The target is a HigA family addiction module antitoxin from Herbaspirillum.

Target sequence: MNNILEEIHPGEILMEEFIEPMQLDRVQLAAHLGITATHLEDLVQGRAEITEEIARQLGAYFDIDPQFWWNLALNYADRVRKKATDHSVACSKTHRPGAMHASAVVPPLRDTPAV

Starting nanobody, numbered sequentially along the chain: EVQLQASGGGLVQAGGSLRLSCAASGRTSSIKAMAWFRQAPGKEREFVTAIMLSIGSASYTDSVKGRFTISRDNAKNTVYLEMNSLKPEDTAVYYCATLEEPLFRYIRNPGGYDYWGQGTQVTVSS

Structure prediction before any mutation:
């Protein structure tokens, strides 16, 4: 429980901010994303990653910038990696891996899915 | 900067039907969802239903499921509430509201909405 609250998986955002409040049909959502219902369940349970293509499809479905989803996915992966690394290198306090990587290295999505 | 005009209320006998409409004007391109709330005398404003304008998916409070249907006409910037099998406890002023935020966690909370219509009275007699 406590670790989930500290590192919120993007699938939890999808469930709590979109699916559950709007009572969305998960079969229809999975079809829109081009994935199975089982894959969608894995996404919302934190067992699968939001890929770049899924981020684009989520943006189209919810009428928001796909970069929103892509940033969530990359920032989560970076925070999880940093947390594991900081345990082993805690004495190097001048290092700022999470903030530098999370914001500076998140590539913008290419404008190709509208094709 | 969004103005909402709700209409279609009236007096109807129990078991009857009404259709409400809410037309949005002004800067409507930023609206992500629209909702209906209702307020009976002496009660707090309560959530009835909401619709995502992008795909038409809707959420309903339990007491109206199967009886009420929200729909949208994006070309007219208008949402409709078809109310069937009306009951005396549906008597209230019905308000429409707009949401510009794409995160829907607070879709059922009046405080989450950006603009409100002036309401239309629905009265259901027994």
């Amino acid at each position: 429980m406590n670790n989930i609250l500290e590192e919120i998986h993007p699938g939890e955002i999808l469930m709590e901010e979109f699916i559950e409040p709007m009572q969305l049909d998960r079969v229809q959502l999975a079809a829109h994303l081009g994935i199975t219902a089982t894959h969608l369940e894995d996404l919302v349970q934190g067992r699968a990653e939001i890929t770049e293509e899924i981020a684009r499809q989520l943006g189209a479905y919810f009428d928001i910038d796909p970069q929103f989803w892509w940033n969530l996915a990359l920032n989560y992966a970076d925070r999880v990696r940093k947390k594991a690394t900081d345990h082993s290198v805690a004495c190097s306090k001048t290092h700022r891996p999470g903030a530098m990587h999370a914001s500076a290295v998140v590539p913008p999505l290419r404008d190709t899915p509208a094709v | 900067e969004v103005q909402l005009q709700a209409s279609g209320g009236g007096l109807v006998q129990a078991g009857g039907s009404l259709r409400l409409s809410c037309a949005a004007s002004g800067r409507t391109s930023s609206i992500k969802a629209m909702a209906w709330f209702r307020q009976a005398p002496g009660k707090e404003r309560e959530f009835v239903t909401a619709i995502m304008l992008s795909i038409g998916s809707a959420s309903y409070t339990d007491s109206v499921k199967g009886r009420f249907t929200i729909s949208r006409d994006n070309a007219k910037n208008t949402v409709y509430l078809e109310m069937n099998s009306l009951k005396p406890e549906d008597t209230a002023v019905y308000y429409c509201a707009t949401l510009e935020e794409p995160l829907f966690r607070y879709i059922r909370n009046p405080g989450g909405y950006d603009y409100w219509g002036q309401g239309t009275q629905v009265t259901v007699s027994s």

All structures and binding effects here are inferred by computation, not observed in experiments.

## Round 1: R108L

Q: The binder's Arg108, in CDR3, only grazes the target's Pro21 and Gln23. Is R108L harmful or helpful to the complex?

A: Very harmful, by prediction. The variant finds no reliable binding pose, and the starting design remains the running best. Such light contacts don't explain so large a loss, though arginine may help shape the loop or suit a water-exposed position better than leucine.

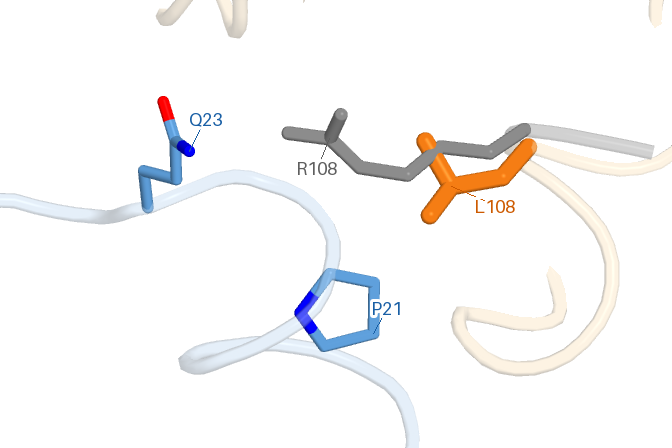
R108L laid onto the earlier pose near target Pro21 and Gln23, with the old side chain gray, the new one orange and target residues blue. Only one of the repeated predictions is pictured each time, with dashes for its possible hydrogen bonds; some don't hold up in repeat predictions, and the text doesn't count them.

## Round 2: L103F

Q: Leu103, in the binder's CDR3, rests against target Glu17 and Phe18. Is L103F a neutral change as far as binding goes?

A: No, it is predicted to be beneficial, and it joins the running best. Phe103 keeps Phe18, gives up Glu17 and reaches the target's Ile64 and Phe68. A flat, nonpolar ring probably covers this hydrophobic patch more fully than leucine does.

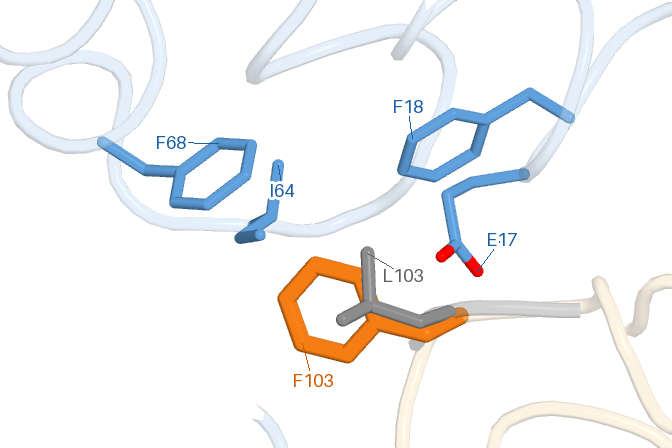
L103F with target Glu17, Phe18, Ile64 and Phe68.

## Round 3: S54K/F104V

Q: The binder's Ser54, in CDR2, hydrogen-bonds to the backbone of target Tyr61. Its Phe104, in CDR3, lies against target Phe18 and Met22 and makes a backbone-to-backbone hydrogen bond with Glu17. How does S54K/F104V stack up against the running best?

A: Far behind it in the prediction, with no trustworthy pose, so the pair is dropped. Valine may be too short to replace the ring's packing, but this round cannot separate the two substitutions.

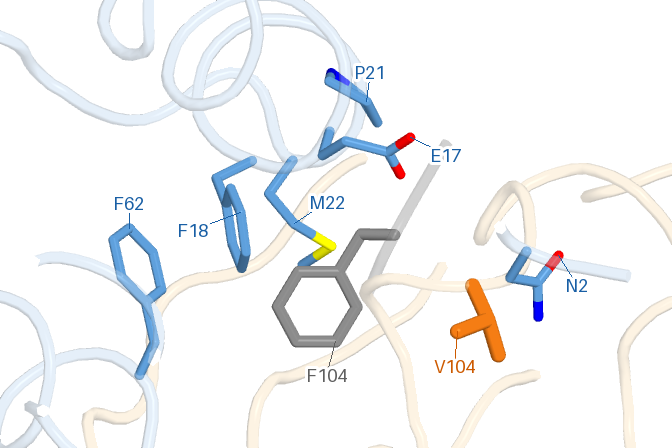
F104V laid onto the earlier pose, near target Glu17, Phe18, Pro21, Met22 and Phe62.

## Round 4: K32P

Q: Lys32, in the binder's CDR1, leans on target Asp63 and forms a salt bridge with it. Does K32P render the binder less effective?

A: Yes, it is modelled as less effective and is set aside. Pro32 has no lasting contact with the target. Binder Ser54 and Ser59 lose their hydrogen bonds to the target backbone and Phe103 loses Ile64, despite new contacts with target Phe62 and Glu17. Removing the charge pair is the likely cause, though proline may also distort the loop.

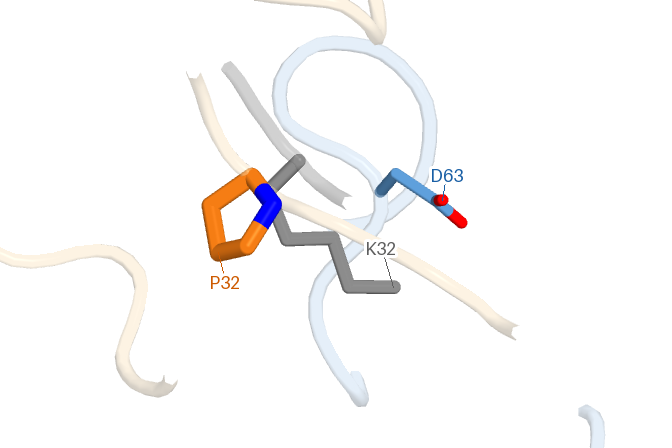
K32P beside target Asp63.

## Round 5: M52L

Q: The binder's Met52, in CDR2, nestles against target Met22 and Phe62. Does M52L leave binding intact?

A: Yes, predicted binding is essentially untouched, and the running best keeps its methionine. Leu52 meets the same residues, although binder Ser59 loses its hydrogen bond to the backbone of target Pro21. A hydrophobic side chain of similar size seems to do the same job.

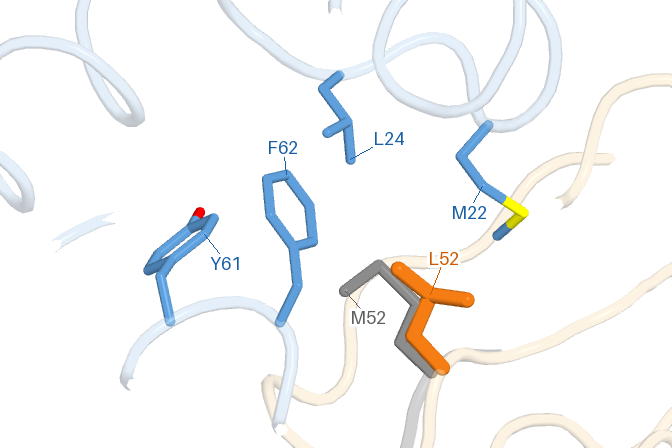
M52L among target Met22, Leu24, Tyr61 and Phe62.

## Round 6: I55A

Q: Ile55, in the binder's CDR2, sits against target Tyr61. Is I55A harmful or helpful to the complex?

A: Helpful, the calculation says, and it is carried forward. Ala55 still touches Tyr61, which now also contacts binder Met52 and hydrogen-bonds with binder Ser57. Binder Lys65 gains a hydrogen bond to target Gln23, while Ser59 loses its bond to Pro21. The smaller side chain plausibly lets CDR2 settle more closely around the tyrosine.

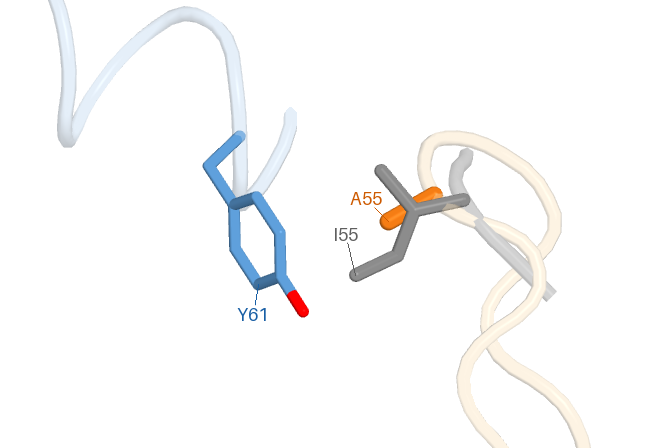
I55A beside target Tyr61.

## Round 7: F103W

Q: The binder's Phe103 presses on target Phe18, Ile64 and Phe68. Is F103W neutral as far as binding goes?

A: No, it is computed to be detrimental, so phenylalanine stays. Trp103 retains Phe18 and Phe68 but loses Ile64. Its larger double ring may be unable to sit in the patch the same way.

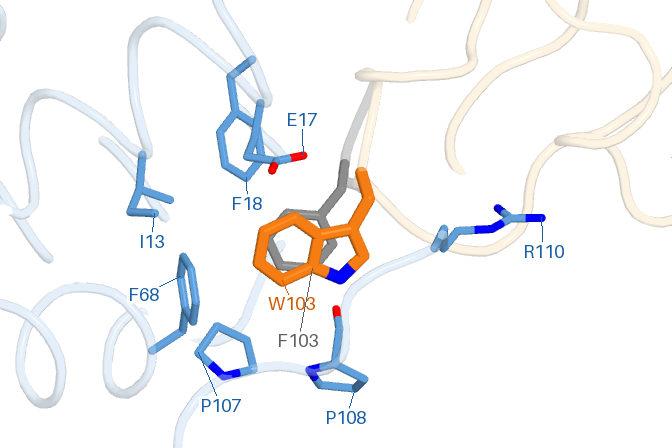
F103W with the old binder laid onto the new pose, near target Ile13, Glu17, Phe18 and Phe68.

## Round 8: P102N

Q: Pro102, in the binder's CDR3, rests on target Ile64. How does the P102N variant compare with the running best?

A: It is predicted to fall behind and is not kept. Asn102 still touches Ile64 and adds a hydrogen bond to the backbone of target Asp63, but binder Arg108 loses a hydrogen bond it had been making to target Gln23. The new bond may not repay the loss of proline's rigidity and nonpolar surface.

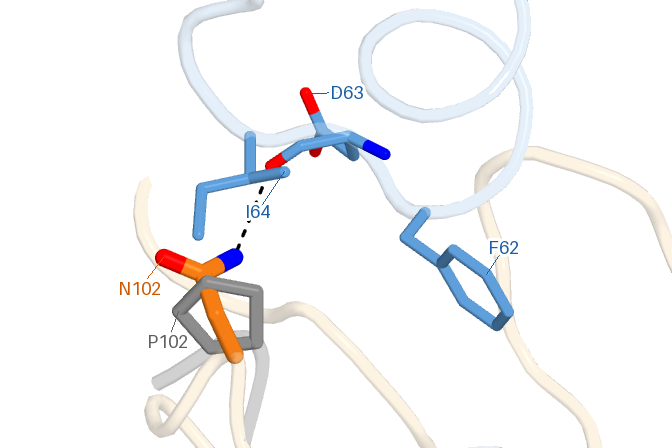
P102N near target Phe62, Asp63 and Ile64.

## Round 9: F103M/I107D

Q: In the binder's CDR3, Phe103 covers target Phe18, Ile64 and Phe68, and Ile107 lies on target Pro21 and Met22. Does F103M/I107D make the binder less effective?

A: Yes, far less effective in the model, which yields no convincing complex, and both substitutions are discarded. Aspartate would put a charge against a nonpolar surface, and methionine lacks the aromatic ring. Either or both could be responsible.

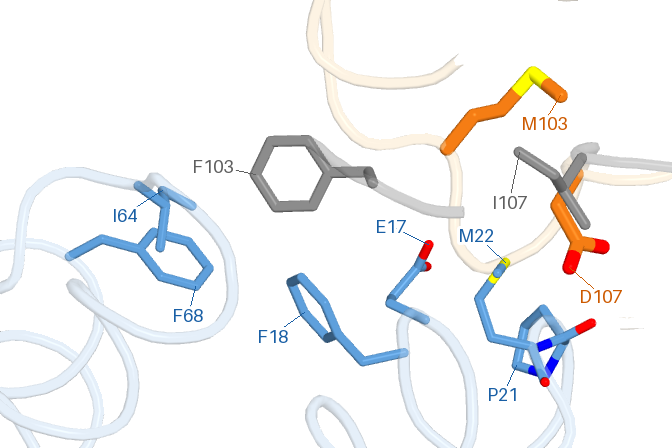
F103M/I107D laid onto the earlier pose, near target Phe18, Pro21, Met22, Ile64 and Phe68.

## Round 10: I107L

Q: The binder's Ile107 contacts target Pro21 and Met22. Does I107L leave binding intact?

A: No, it is expected to impair binding, so isoleucine remains. Leu107 touches the same residues and binder Phe104 picks up Pro21, while binder Lys65 loses its hydrogen bond to target Gln23. The contacts offer little explanation, but isoleucine's branching next to the backbone may give a better fit or a steadier loop.

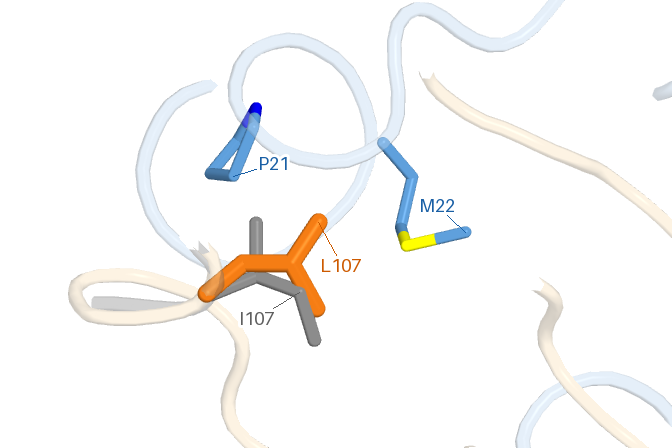
I107L with target Pro21 and Met22.

## Round 11: M52V/P102L

Q: The binder's Met52 now touches target Met22, Tyr61 and Phe62, and its Pro102 touches target Ile64. Is M52V/P102L harmful or helpful to the complex?

A: It is predicted to be very harmful, leaving no dependable pose, and the running best is unchanged. Valine may lack the reach of methionine or leucine, and losing proline may loosen CDR3. Neither substitution can be singled out.

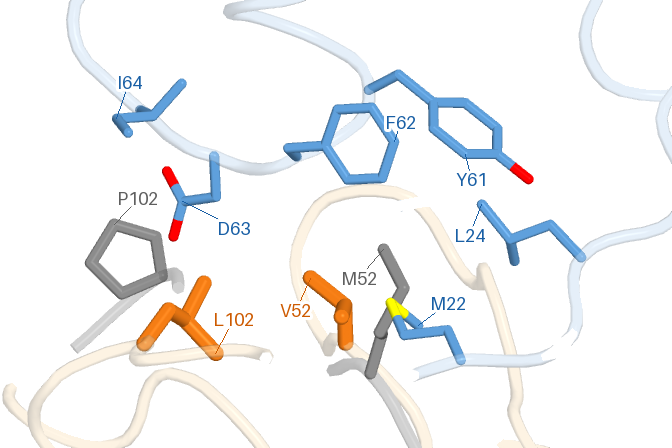
M52V/P102L near target Met22, Tyr61, Phe62 and Ile64.

## Round 12: S54N/S59H

Q: In the binder's CDR2, Ser54 hydrogen-bonds to the backbone of target Tyr61 and touches Asp63, while Ser59 sits against target Met22. Is S54N/S59H a neutral change for binding?

A: No, it is strongly detrimental by prediction and is dropped. No binding arrangement emerges with confidence. Histidine could crowd Met22, or asparagine could have the wrong geometry for the backbone bond, but their separate effects are unknown.

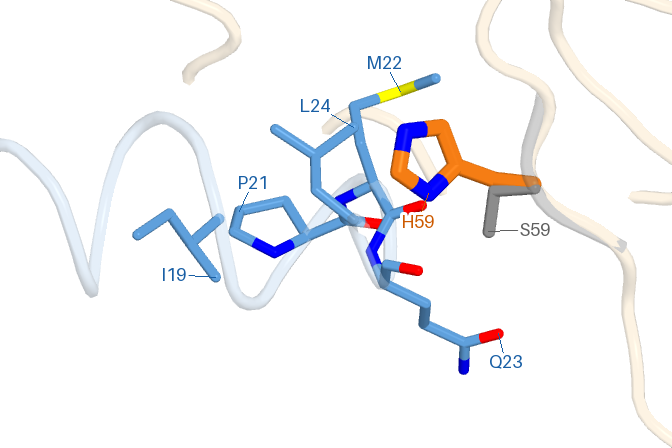
S59H laid onto the earlier pose, near target Pro21, Met22, Gln23 and Leu24.

## Round 13: F103Y

Q: The ring of binder Phe103 meets target Phe18, Ile64 and Phe68. How does F103Y stack up against the running best?

A: Far behind on computed binding, so it is not adopted. Tyr103 touches the same residues, so the contacts alone don't account for the drop. Its hydroxyl may be cramped in this hydrophobic patch, or shielded from water without a hydrogen-bond partner.

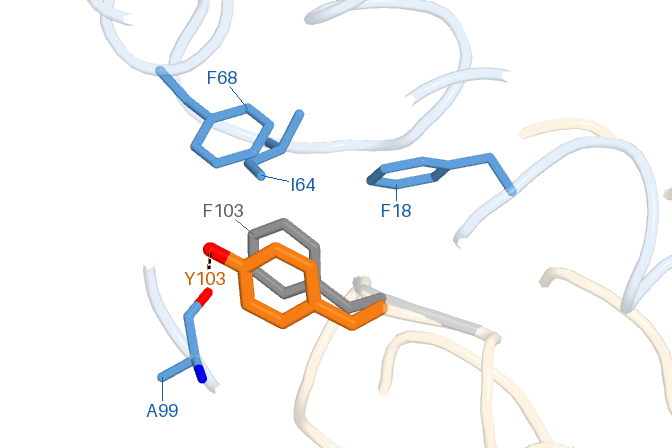
F103Y with the old binder laid onto the new pose, near target Phe18, Ile64, Phe68 and Ala99.

## Round 14: S59A/P102N

Q: The binder's Ser59 borders target Met22, and its Pro102 borders target Ile64. Does S59A/P102N render the binder less effective?

A: Yes, it is predicted to be less effective, and neither substitution is kept. Ala59 stays on Met22, Asn102 again touches Ile64 and bonds to the backbone of target Asp63, and binder Phe103 gains target Glu17. P102N alone was also a setback, so it could explain the result, and S59A evidently does not rescue it.

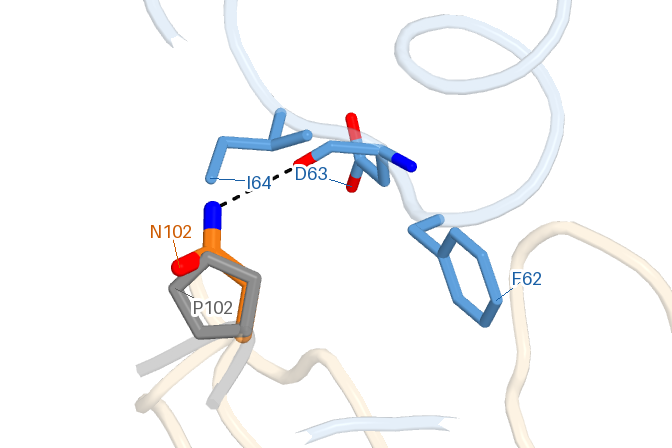
P102N alongside target Phe62, Asp63 and Ile64.

## Round 15: F103L

Q: Binder Phe103 spans target Phe18, Ile64 and Phe68. Does F103L, a return to the starting residue, leave binding intact?

A: No, it impairs modelled binding, and phenylalanine is retained. Leu103 goes back to target Glu17 and Phe18, letting go of Ile64 and Phe68. This mirrors round 2 and suggests that the ring's reach still matters with Ala55 in place.

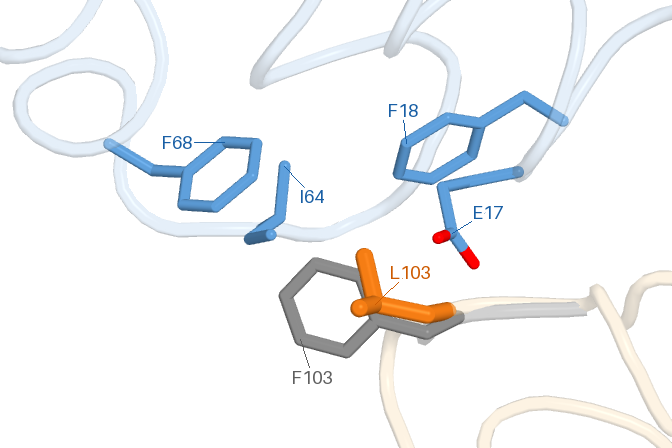
F103L with target Glu17, Phe18, Ile64 and Phe68.

## Round 16: S54K/E101S

Q: The binder's Ser54 bonds to the backbone of target Tyr61 and touches Asp63, while its Glu101, in CDR3, has no persistent target contact. Is S54K/E101S harmful or helpful to the complex?

A: Helpful, as predicted, and the pair enters the running best. Lys54 hydrogen-bonds to the backbone of target Ala60 instead and still touches Asp63. Ser101 makes no regular contact, and binder Phe103 adds target Glu17. Gaining a positive charge and shedding a negative one may both suit this acidic surface, so neither can claim the credit. Since Lys54 is tolerated here, F104V becomes the likelier cause of the loss in round 3, although the rest of the binder differs somewhat.

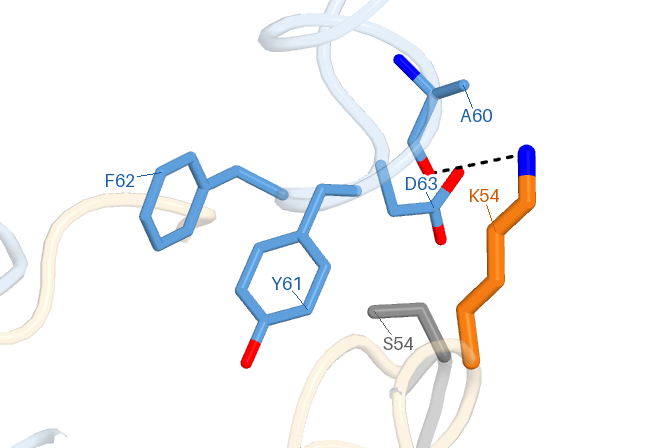
S54K near target Ala60, Tyr61, Phe62 and Asp63.

## What the target wants

The best design overall carries S54K/I55A/E101S/L103F. It is predicted to bind far better than the starting nanobody, with a confidently modelled interface.

Final sequence: EVQLQASGGGLVQAGGSLRLSCAASGRTSSIKAMAWFRQAPGKEREFVTAIMLKAGSASYTDSVKGRFTISRDNAKNTVYLEMNSLKPEDTAVYYCATLESPFFRYIRNPGGYDYWGQGTQVTVSS

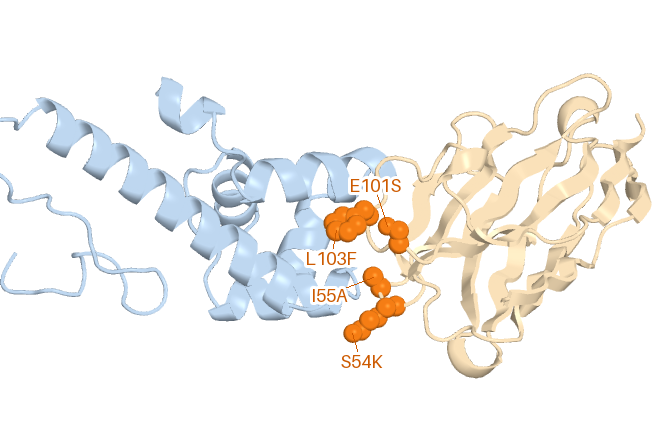
The whole final complex, with the target pale blue, the binder pale orange and side chains that differ from the start as orange spheres.

The predictions favor closely fitted hydrophobic side chains on the target's nonpolar surface. Binder position 103 does best with phenylalanine against target Phe18, Ile64 and Phe68, while leucine, tryptophan and especially tyrosine do worse. Beside it, the binder's Pro102 rests on target Ile64, its Phe104 on Phe18 and Met22, and its Ile107 on Pro21 and Met22. In CDR2, methionine or leucine serves at position 52, and alanine is preferred to isoleucine at 55, next to target Tyr61.

Around this core, the modelled interface favors positive and polar groups. Binder Lys32 pairs with target Asp63, and binder Arg105, never varied, pairs with Glu16 and Glu17. The binder's Arg108 hydrogen-bonds to target Gln23, its Ser57 to Tyr61 and its Ser59 to the backbone of Met22. Lys54 and Ser101 are supported only as a pair.

The predictions also argue against proline at binder position 32, asparagine at 102 and leucine at 107 or 108. Valine at 52 or 104, asparagine at 54, histidine at 59, leucine at 102, methionine at 103 and aspartate at 107 are suspect, but were tried only in pairs. Fit appears to matter more here than added bulk or an extra hydrogen bond.